This site asks a binder to do two things at once. One part of it carries positive charge on long, flexible arginine side chains, which call for acidic or polar partners. Close by lies a greasy loop rich in proline and leucine, which calls for flat, oily surfaces. A binder has to serve both without letting either spoil the other.

The target is ferrous iron transport protein A (FeoA), a small bacterial protein linked to iron uptake. The binder is a nanobody, a single antibody domain that binds mostly through three loops, CDR1 to CDR3. Every structure and every binding outcome here is computed: a model builds the interfaces, and the predictions come from scoring them. Nothing has been measured.

Target sequence: MSRSLADLVPGESGLILTIAGDDAIATRILEMGLTPGARVAFVRTAPLGDPLEVEVRGYRLSLRRQDATRVLLDASSGTPPSASGKSNASP

Starting nanobody: EVKLVESGGGLVQPGGSLRLSCAASGSISSFLFIGWYRQTPGKQRDLVADIISDGSLHYGDSVKGRFTISRDNTKNTVYLQMNSLKPEDTAVYYCYGLDSDFNDYWGQGTQVTVSS

Predicted structure:
């Protein structure tokens, strides 16, 4: 039972373990910079639930929640929501 | 403030076609999501079709193969070509957009009625 990028909440981050699948969607996810070994942070969700905004490698990306479920995270790598998770994280 | 204005709705016979337009008052080239939802009375708004920032298109299952979404960034307009219309397609169609700051925008809606 792996955590995915879609399971994070705003302010959480995780280390990308692998991208599920070997199809064109998985290739596109890797090409966006969501690659094993990169740390990704969940920024926010659009009002209707899609797309999500995340931050990786110093830049922000938006992607569909369906695609985010393919970004599997190292279960022990998450930044827990603490005082920083509720404080001013960005302008 | 971006405003979205739909046009092209109307009454059409089953099997017919309509083309909806959504004109934006500002640039849509940086939008993260732009597309169409529809709503029938007593139901929630359902996704019809969308374009996200990577250029990929998505369609609801009930409209795949019959509807085509496209956009013209030089005219700040998004189109929905609706072919092979069925009575089940009768709804108010709304244009929806999400800008790069995650602000969303809804059009006022245009009625599409498919009946003989």
């Amino acid at each position: 039972m792996s955590r995915s990028l879609a399971d994070l909440v705003p302010g959480e981050s995780g280390l990308i373990l692998t991208i599920a699948g070997d199809d064109a969607i998985a290739t596109r996810i890797l090409e966006m910079g969501l690659t094993p070994g990169a740390r990704v942070a969940f920024v926010r969700t659009a009002p209707l639930g899609d797309p999500l905004e995340v931050e990786v490698r110093g830049y922000r990306l938006s992607l569909r929640r369906q695609d985010a479920t393919r970004v599997l995270l190292d279960a022990s790598s998450g930044t827990p929501p603490s005082a920083s998770g509720k404080s001013n994280a960005s302008p | 403030e971006v405003k979205l204005v739909e046009s092209g709705g109307g009454l059409v016979q089953p099997g017919g076609s309509l083309r909806l337009s959504c004109a934006a008052s500002g640039s849509i080239s940086s939008f993260l999501f732009i597309g169409w939802y529809r709503q029938t009375p007593g139901k929630q708004r359902d996704l019809v079709a969308d374009i996200i920032s990577d250029g990929s298109l998505h369609y609801g299952d009930s409209v795949k193969g019959r509807f085509t979404i496209s956009r013209d960034n030089t005219k700040n307009t998004v189109y929905l070509q609706m072919n092979s219309l069925k009575p089940e397609d009768t709804a108010v169609y709304y244009c929806y957009g999400l800008d790069s700051d995650f602000n969303d925008y809804w059009g006022q809606g245009t009625q599409v009625t498919v009946s003989s």

Residues are counted straight along each chain, not by an antibody numbering scheme. In the starting model, the binder's Asp50 and Asp54 in CDR2 form salt bridges with the target's Arg64 and Arg28. Phe33 in CDR1 rests on the target's Pro51, while Phe102 in CDR3 covers Arg44, Thr45, Ala46 and Glu53. Each mutant below is compared with the parent, the best design so far, and replaces it only if it is predicted to bind better.

## Aspartate 50 to phenylalanine

Is aspartate 50 to phenylalanine a gain-of-affinity substitution? No, it is predicted to reduce affinity, and by a lot. Asp50 sits in CDR2, where its negative charge pairs with the target's Arg64. Phenylalanine has no charge to offer, which probably leaves that arginine without its partner. The model finds no trustworthy placement for the mutant, so its new contacts can't be read.

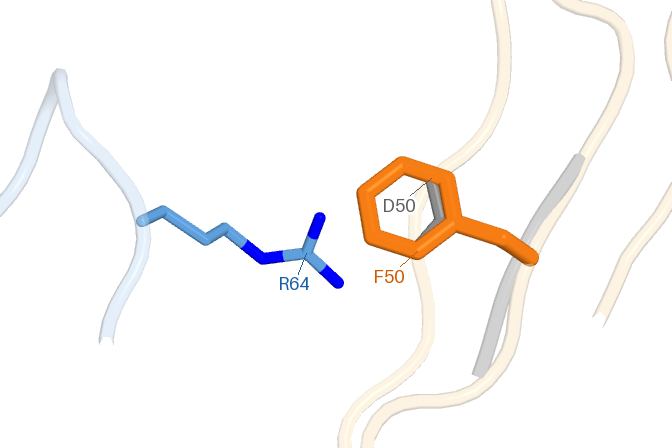
Aspartate 50 to phenylalanine, with the old side chain in gray, the new one in orange and the target's Arg64 in blue, laid onto the parent's pose. Throughout, dashed lines are the polar contacts of just the one model drawn; only those that persist from model to model count as bonds in the text.

## Aspartate 54 to serine with serine 56 to aspartate

What would you expect if aspartate 54 to serine and serine 56 to aspartate were applied together? Expect much weaker binding, according to the predictions. Both residues are in CDR2. In the parent, Asp54 makes a salt bridge with the target's Arg28, while Ser56 only grazes Arg64. The pair moves the acid two positions along, and the interface is no longer modelled with confidence. The acid may not work as well from its new place, though the pair can't say which mutation matters.

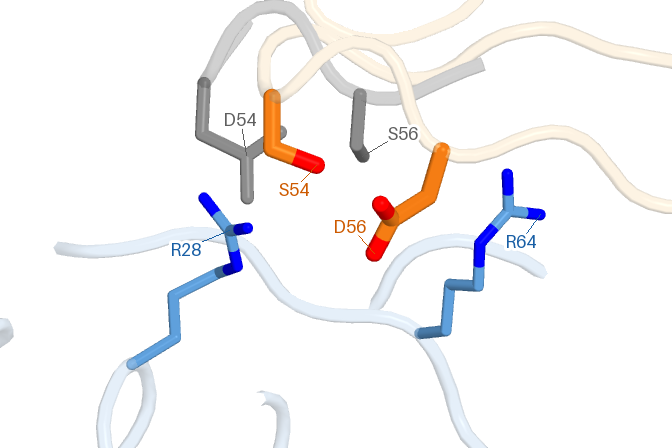
Aspartate 54 to serine and serine 56 to aspartate, shown with the target's Arg28 and Arg64.

## Isoleucine 52 to valine

Does the isoleucine 52 to valine mutant gain or lose affinity for the target? It gains affinity, with a large predicted improvement, and becomes the new parent. Ile52, in CDR2, lies against the target's Arg64; the shorter valine keeps no steady contact of its own. Meanwhile the binder's Phe33 extends its reach from Pro51 to the target's Ser62, Leu63 and Arg64. The smaller side chain may make room for that shift. There is a price: Ser53 loses a hydrogen bond to Ser62, and Tyr96 loses its contact with Leu48.

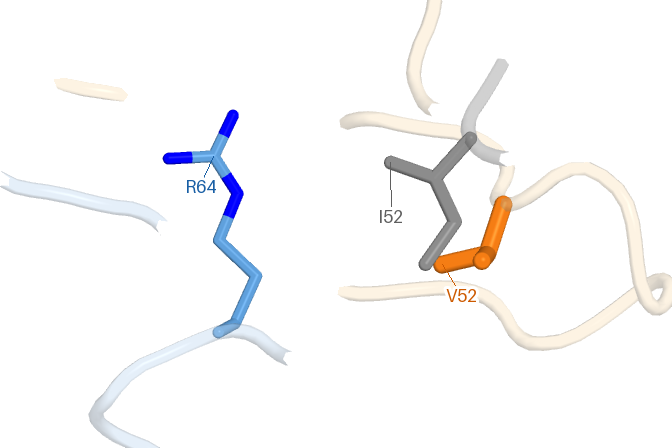
Isoleucine 52 to valine, beside the target's Arg64.

## Phenylalanine 33 to isoleucine with glycine 55 to phenylalanine

Do phenylalanine 33 to isoleucine and glycine 55 to phenylalanine together improve affinity? No, they are predicted to reduce it sharply. Phe33 in CDR1 now spreads over the target's Pro51, Ser62, Leu63 and Arg64, whereas Gly55 in CDR2 has no steady contact. Isoleucine is oily but lacks the flat ring, which may cost some of that coverage. The mutant's pose is too uncertain to show what the new Phe55 does, and the two effects can't be separated.

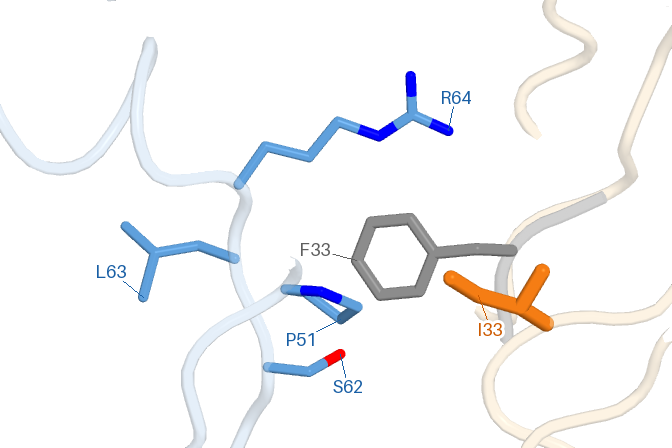
Phenylalanine 33 to isoleucine, with the target's Pro51, Ser62, Leu63 and Arg64.

## Aspartate 54 and serine 56 again, on the new parent

What would you expect if aspartate 54 to serine and serine 56 to aspartate were now tried beside Val52? Expect much weaker binding again, by prediction. The setting has changed: Ser56 now hydrogen-bonds to the target's Arg28 and lies against it, while Asp54 still holds the same arginine by a salt bridge. The double mutant disturbs both partners of Arg28, and its modelled pose can't be relied on. Which change does the damage remains open.

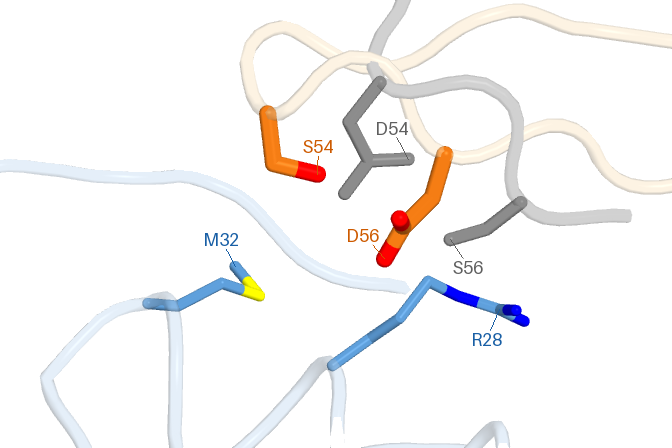
Aspartate 54 to serine and serine 56 to aspartate on the Val52 parent, with the target's Arg28 and Met32.

## Phenylalanine 33 to threonine with phenylalanine 102 to tryptophan

Does a mutant with phenylalanine 33 to threonine and phenylalanine 102 to tryptophan gain or lose affinity? It loses affinity, and the predicted drop is large. Phe33 covers the target's Pro51, Ser62, Leu63 and Arg64. Phe102, in CDR3, touches Arg44, Thr45, Ala46, Leu52, Glu53 and Ser62. Threonine is small and has no ring, while tryptophan is bulkier than the residue it replaces. Either could upset the fit, and without a dependable pose the blame can't be divided.

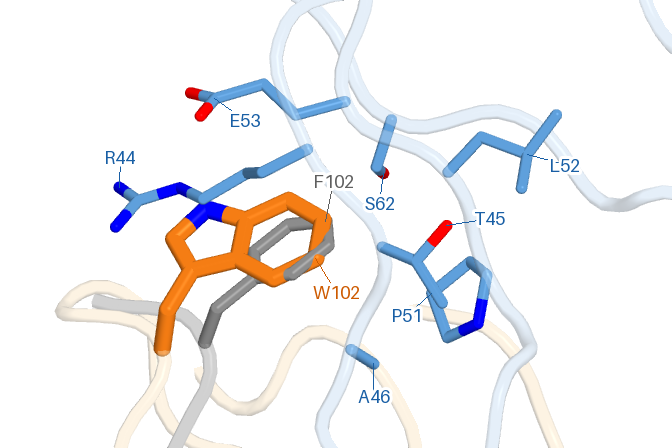
Phenylalanine 102 to tryptophan, among the target's Arg44, Thr45, Ala46, Pro51, Leu52, Glu53 and Ser62.

## Aspartate 54 to serine alone

Is aspartate 54 to serine, by itself, a gain-of-affinity substitution? No, it is predicted to reduce affinity severely. In the parent, this CDR2 aspartate forms a salt bridge with the target's Arg28. Serine is polar but uncharged, so it can't replace that attraction, a likely reason for the loss. The model again can't place the mutant convincingly. This half of the earlier pair is harmful without the other.

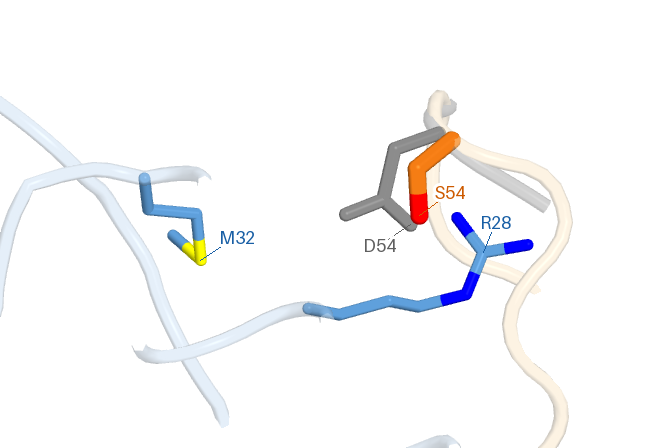
Aspartate 54 to serine, laid onto the parent's pose near the target's Arg28 and Met32.

## Serine 56 to aspartate alone

What would you expect if serine 56 to aspartate were the only change? Expect far weaker binding, the predictions say. That may surprise, since Ser56 hydrogen-bonds to the target's Arg28 and an acid beside an arginine often helps. Here Asp54 already pairs with that arginine, so a second acid may be unwelcome. The contacts don't settle it, because the mutant has no reliable pose. Each half of the pair is now predicted to be damaging alone.

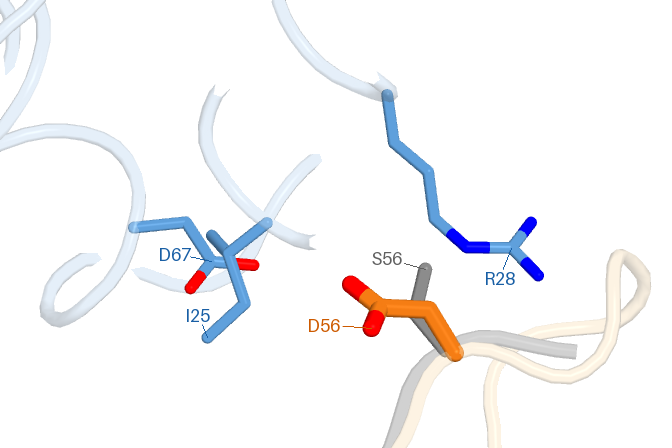
Serine 56 to aspartate, laid onto the parent's pose near the target's Ile25, Arg28 and Asp67.

## Serine 53 to asparagine with tyrosine 59 to phenylalanine

Does the mutant with serine 53 to asparagine and tyrosine 59 to phenylalanine gain or lose affinity? It gains affinity, a clear predicted improvement, and both mutations pass into the new parent. Position 53, in CDR2, has no steady contact before or after. At position 59, also in CDR2, the backbone gives up a hydrogen bond to the target's Gln66, leaving only slight contact. Elsewhere, the backbone of the binder's Ser100 picks up a hydrogen bond to Arg44. These small exchanges don't really explain the gain, and neither mutation can claim it alone.

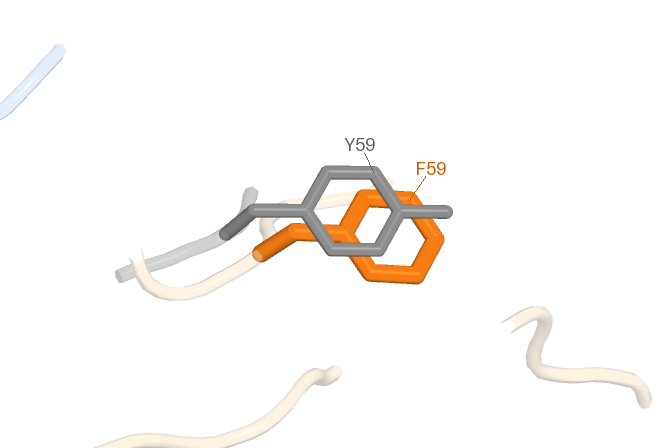
Tyrosine 59 to phenylalanine, with no target residue close enough to be drawn.

## Phenylalanine 33 to valine

Is phenylalanine 33 to valine a gain-of-affinity substitution? No, the prediction is a large loss of affinity. The CDR1 phenylalanine still covers the target's Pro51, Ser62, Leu63 and Arg64. Valine is oily too, but much smaller and without a ring, so it probably can't cover the same surface. The modelled complex loses its definition. Nothing else changes here, so the loss belongs to this position.

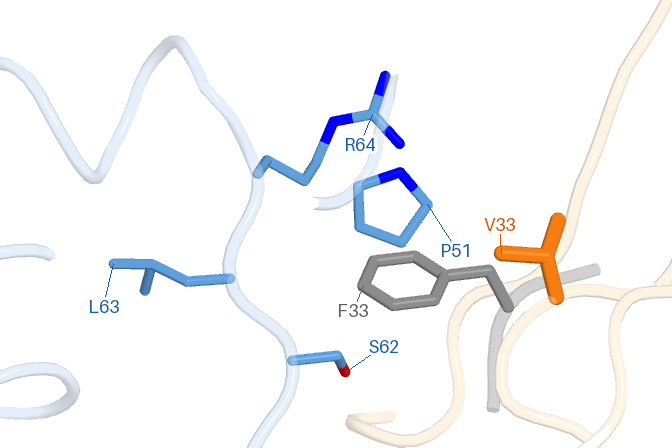
Phenylalanine 33 to valine, with the target's Pro51, Ser62, Leu63 and Arg64.

## Leucine 98 to isoleucine with phenylalanine 102 to leucine

What would you expect if leucine 98 to isoleucine and phenylalanine 102 to leucine were combined in CDR3? Expect much weaker binding, on the computed evidence. This time the contacts can be read. Ile98 keeps the target's Pro51 but loses Ala46. Leu102 keeps Arg44, Thr45 and Ala46 but gives up Leu52, Glu53 and Ser62. The Ser100 backbone bond to Arg44 goes as well. Less surface covered is the likely problem, though the two mutations share the blame.

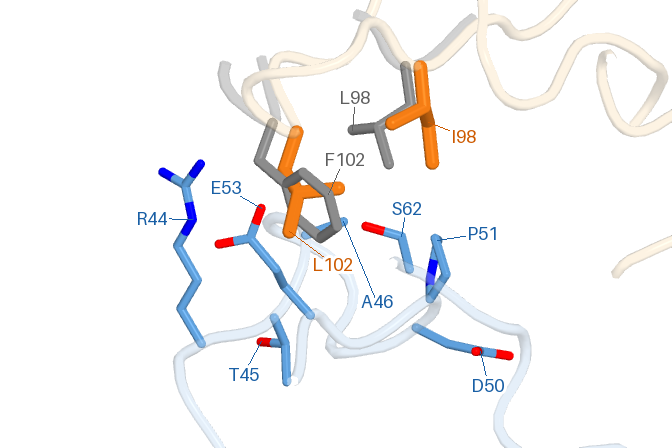
Leucine 98 to isoleucine and phenylalanine 102 to leucine, with the target's Arg44, Thr45, Ala46, Asp50, Pro51, Glu53 and Ser62.

## Phenylalanine 33 to tyrosine

Does the phenylalanine 33 to tyrosine mutant gain or lose affinity? Neither; predicted affinity is about unchanged, so the parent stays. Tyrosine keeps the ring and adds a hydroxyl. It still rests on the target's Pro51 and Ser62, and its side chain hydrogen-bonds to Ser62 and to the backbone of Ser62 and Leu63. In exchange, it loses its packing against Leu63 and Arg64. Phe102 gains Pro51, while the Ser100 backbone bond to Arg44 disappears. Gains and losses seem to balance.

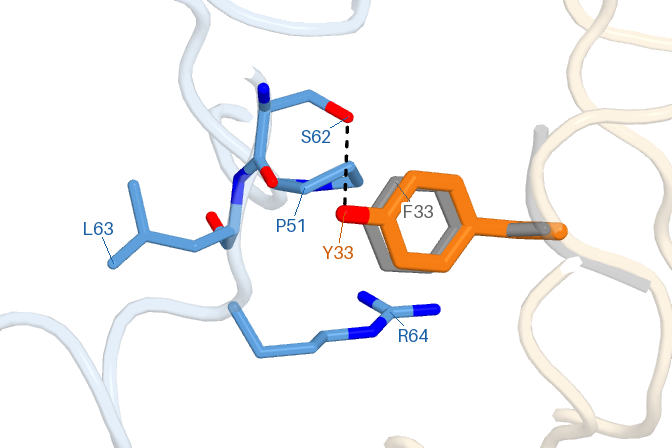
Phenylalanine 33 to tyrosine, with the target's Pro51, Ser62, Leu63 and Arg64.

## Phenylalanine 59 to isoleucine with phenylalanine 102 to glycine

Do phenylalanine 59 to isoleucine and phenylalanine 102 to glycine together raise affinity? No, they are predicted to lower it greatly. Phe59 has only slight contact with the target's Gln66, but Phe102 spans six target residues, from Arg44 to Ser62. Glycine has no side chain to cover any of them, which is the more obvious loss. Even so, the mutations arrive together, and the mutant's pose is too vague to apportion the harm.

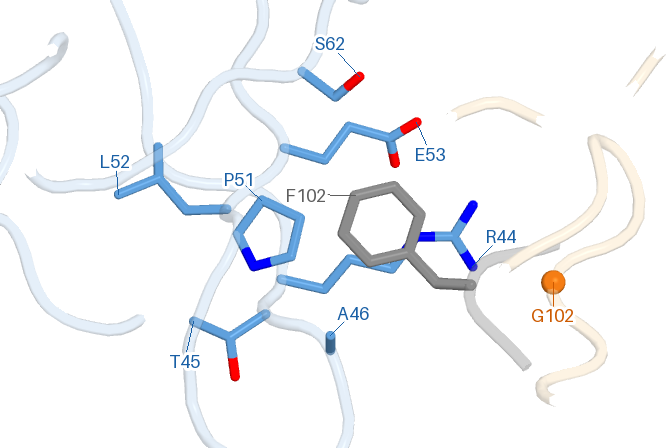
Phenylalanine 102 to glycine, laid onto the parent's pose among the target's Arg44, Thr45, Ala46, Pro51, Leu52, Glu53 and Ser62.

## Histidine 58 to isoleucine

What would you expect if histidine 58 to isoleucine were applied to the binder? Expect far weaker binding, as modelled. His58, in CDR2, lies against the target's Arg64 and Gln66 and hydrogen-bonds to Asp67. Isoleucine can't make that hydrogen bond, and an oily side chain probably suits these polar neighbors poorly. No believable arrangement emerges for the mutant.

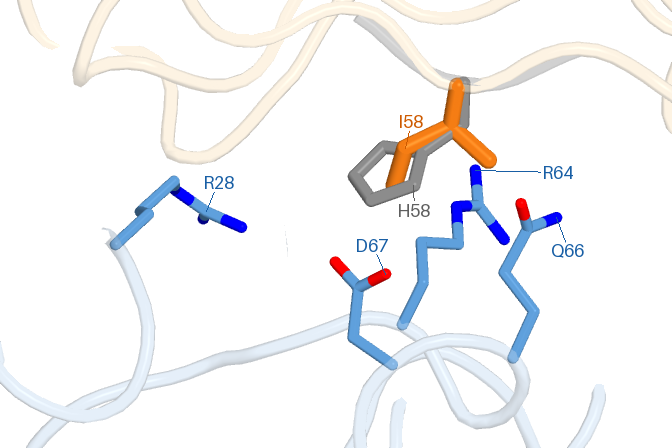
Histidine 58 to isoleucine, laid onto the parent's pose near the target's Arg28, Arg64, Gln66 and Asp67.

## Aspartate 50 to asparagine

Does the aspartate 50 to asparagine mutant gain or lose affinity for the target? It loses affinity, with a large predicted drop. Asparagine is close to aspartate in size and still polar, but it carries no charge. The parent's salt bridge to the target's Arg64 therefore can't survive, and the model loses its grip on the complex. Charge, more than size, appears to be what counts here.

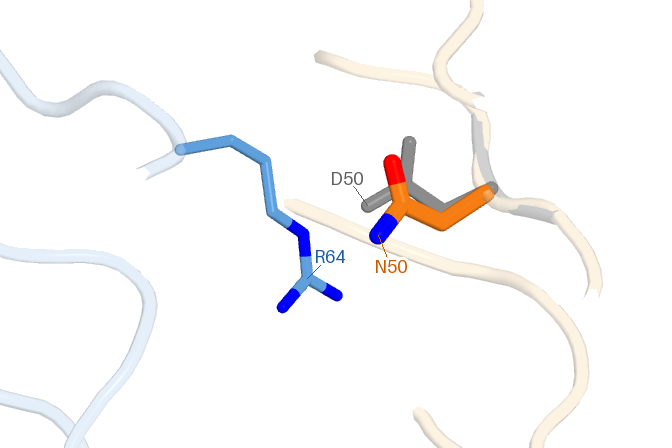
Aspartate 50 to asparagine, laid onto the parent's pose beside the target's Arg64.

## Leucine 32 to asparagine with phenylalanine 102 to tyrosine

Are leucine 32 to asparagine and phenylalanine 102 to tyrosine a gain-of-affinity pair? No, predicted affinity falls steeply. Leu32, in CDR1, has only a light touch on the target's Ser62, while Phe102 covers its usual broad patch. Tyrosine keeps the ring but adds a polar hydroxyl, which may not suit a side chain so enclosed by contacts. That is tentative: the pose is unreliable, and Asn32 could be equally at fault.

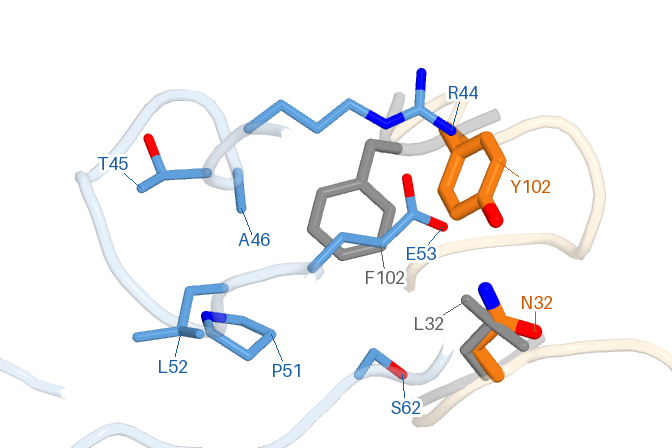
Leucine 32 to asparagine and phenylalanine 102 to tyrosine, laid onto the parent's pose with the target's Arg44, Thr45, Ala46, Pro51, Leu52, Glu53 and Ser62.

## Leucine 32 to glutamine with serine 100 to alanine

What would you expect if leucine 32 to glutamine and serine 100 to alanine were made together? Expect roughly unchanged binding, by prediction, and no change of parent. Gln32 gains a hydrogen bond to the target's Ser62. At position 100, in CDR3, the backbone hydrogen bond to Arg44 fades to a glancing contact. One polar contact gained and one lost may roughly cancel, though the pair can't show what each mutation does alone.

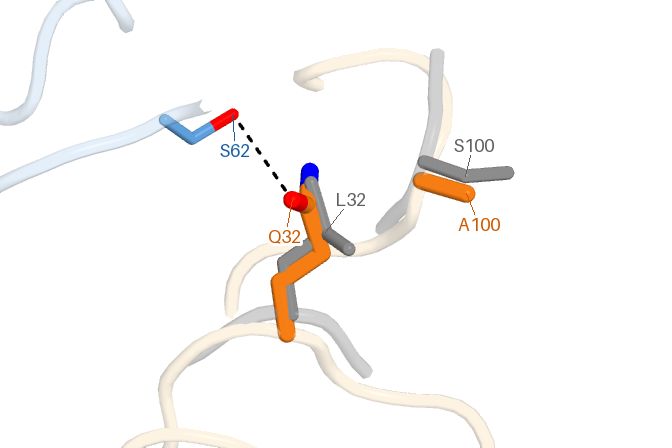
Leucine 32 to glutamine and serine 100 to alanine, with the target's Ser62.

## Histidine 58 to phenylalanine

Does the histidine 58 to phenylalanine mutant gain or lose affinity? It loses affinity, and heavily, in the predictions. Phenylalanine keeps an aromatic ring but can't supply the hydrogen bond that His58 makes to the target's Asp67. A ring alone is apparently not enough beside Arg64, Gln66 and Asp67. The mutant's interface can't be modelled with any assurance.

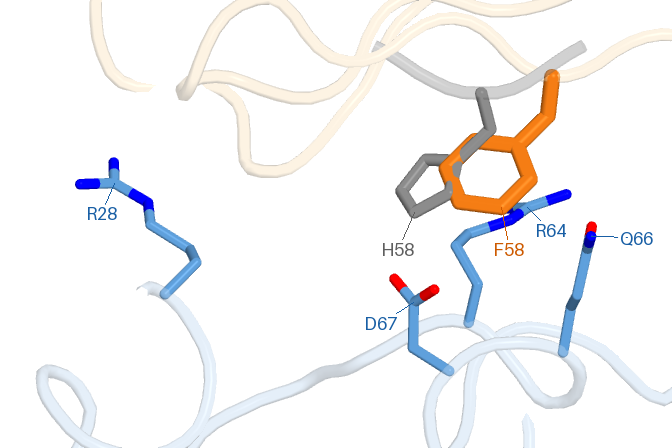
Histidine 58 to phenylalanine, with the target's Arg28, Arg64, Gln66 and Asp67.

## Valine 52 to serine

Is valine 52 to serine a gain-of-affinity substitution? No, it is predicted to reduce affinity by a wide margin. Val52 has no steady contact with the target, so there is no direct contact to lose. Serine is similar in size but polar, and perhaps this spot in CDR2 needs an oily side chain to support its neighbors. The contacts can't confirm that, and the mutant has no dependable pose.

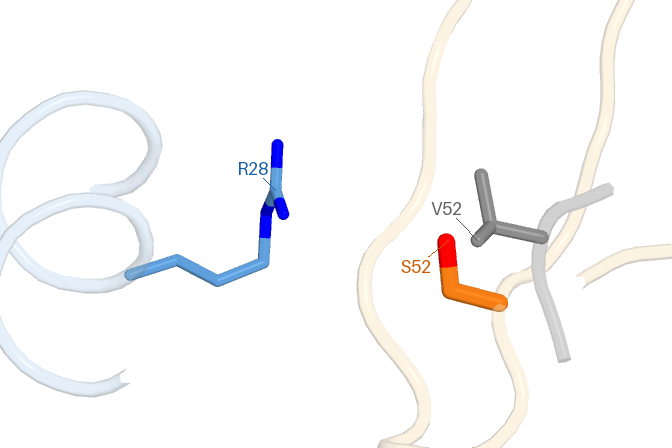
Valine 52 to serine, with the target's Arg28.

## The final design

The best design carries three mutations from the start: isoleucine 52 to valine, serine 53 to asparagine and tyrosine 59 to phenylalanine. It is predicted to bind far better than the starting nanobody, through an interface modelled with moderate confidence.

Final nanobody: EVKLVESGGGLVQPGGSLRLSCAASGSISSFLFIGWYRQTPGKQRDLVADIVNDGSLHFGDSVKGRFTISRDNTKNTVYLQMNSLKPEDTAVYYCYGLDSDFNDYWGQGTQVTVSS

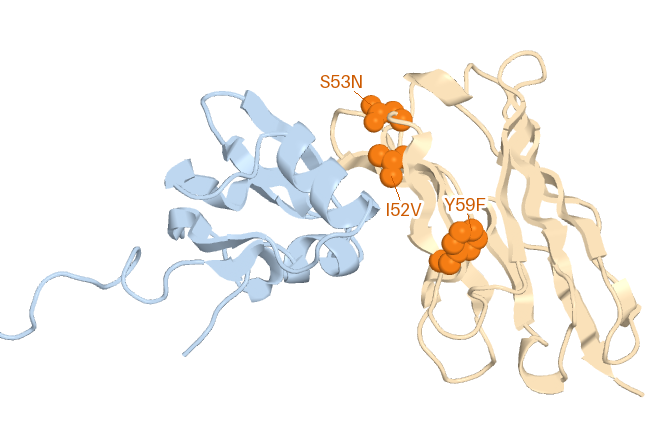
The whole final complex, with the target in pale blue, the binder in pale orange and the mutated side chains as orange spheres.

## What this target wants from a binder

The predictions favor keeping an acid at each of two CDR2 positions. Asp50 answers the target's Arg64, and neither asparagine nor phenylalanine replaces it. Asp54 answers Arg28, where serine fails. More acid is not automatically better: Ser56 already hydrogen-bonds to Arg28, and aspartate there is predicted to hurt. His58 should keep its hydrogen bond to Asp67, which isoleucine and phenylalanine can't make.

On the greasier side, position 33 wants an aromatic ring over Pro51 and Ser62. Phenylalanine and tyrosine come out about equal, while valine alone is strongly disfavored; isoleucine and threonine also fail, though only in company with other mutations. Phe102 covers the broadest patch, and keeping it is the safer choice. Tryptophan, tyrosine, leucine and glycine all fare badly there, but always alongside a second change. Leu98, which rests on Ala46 and Pro51, has been tested only in such a pair.

Position 52 favors a small, oily side chain: valine beats isoleucine, and serine does badly, even though valine barely meets the target itself. Asparagine 53 and phenylalanine 59 are favored as a pair, with their separate shares unknown. Above all, the predictions advise against giving up charge opposite the arginines or trading the ring at position 33 for a smaller side chain.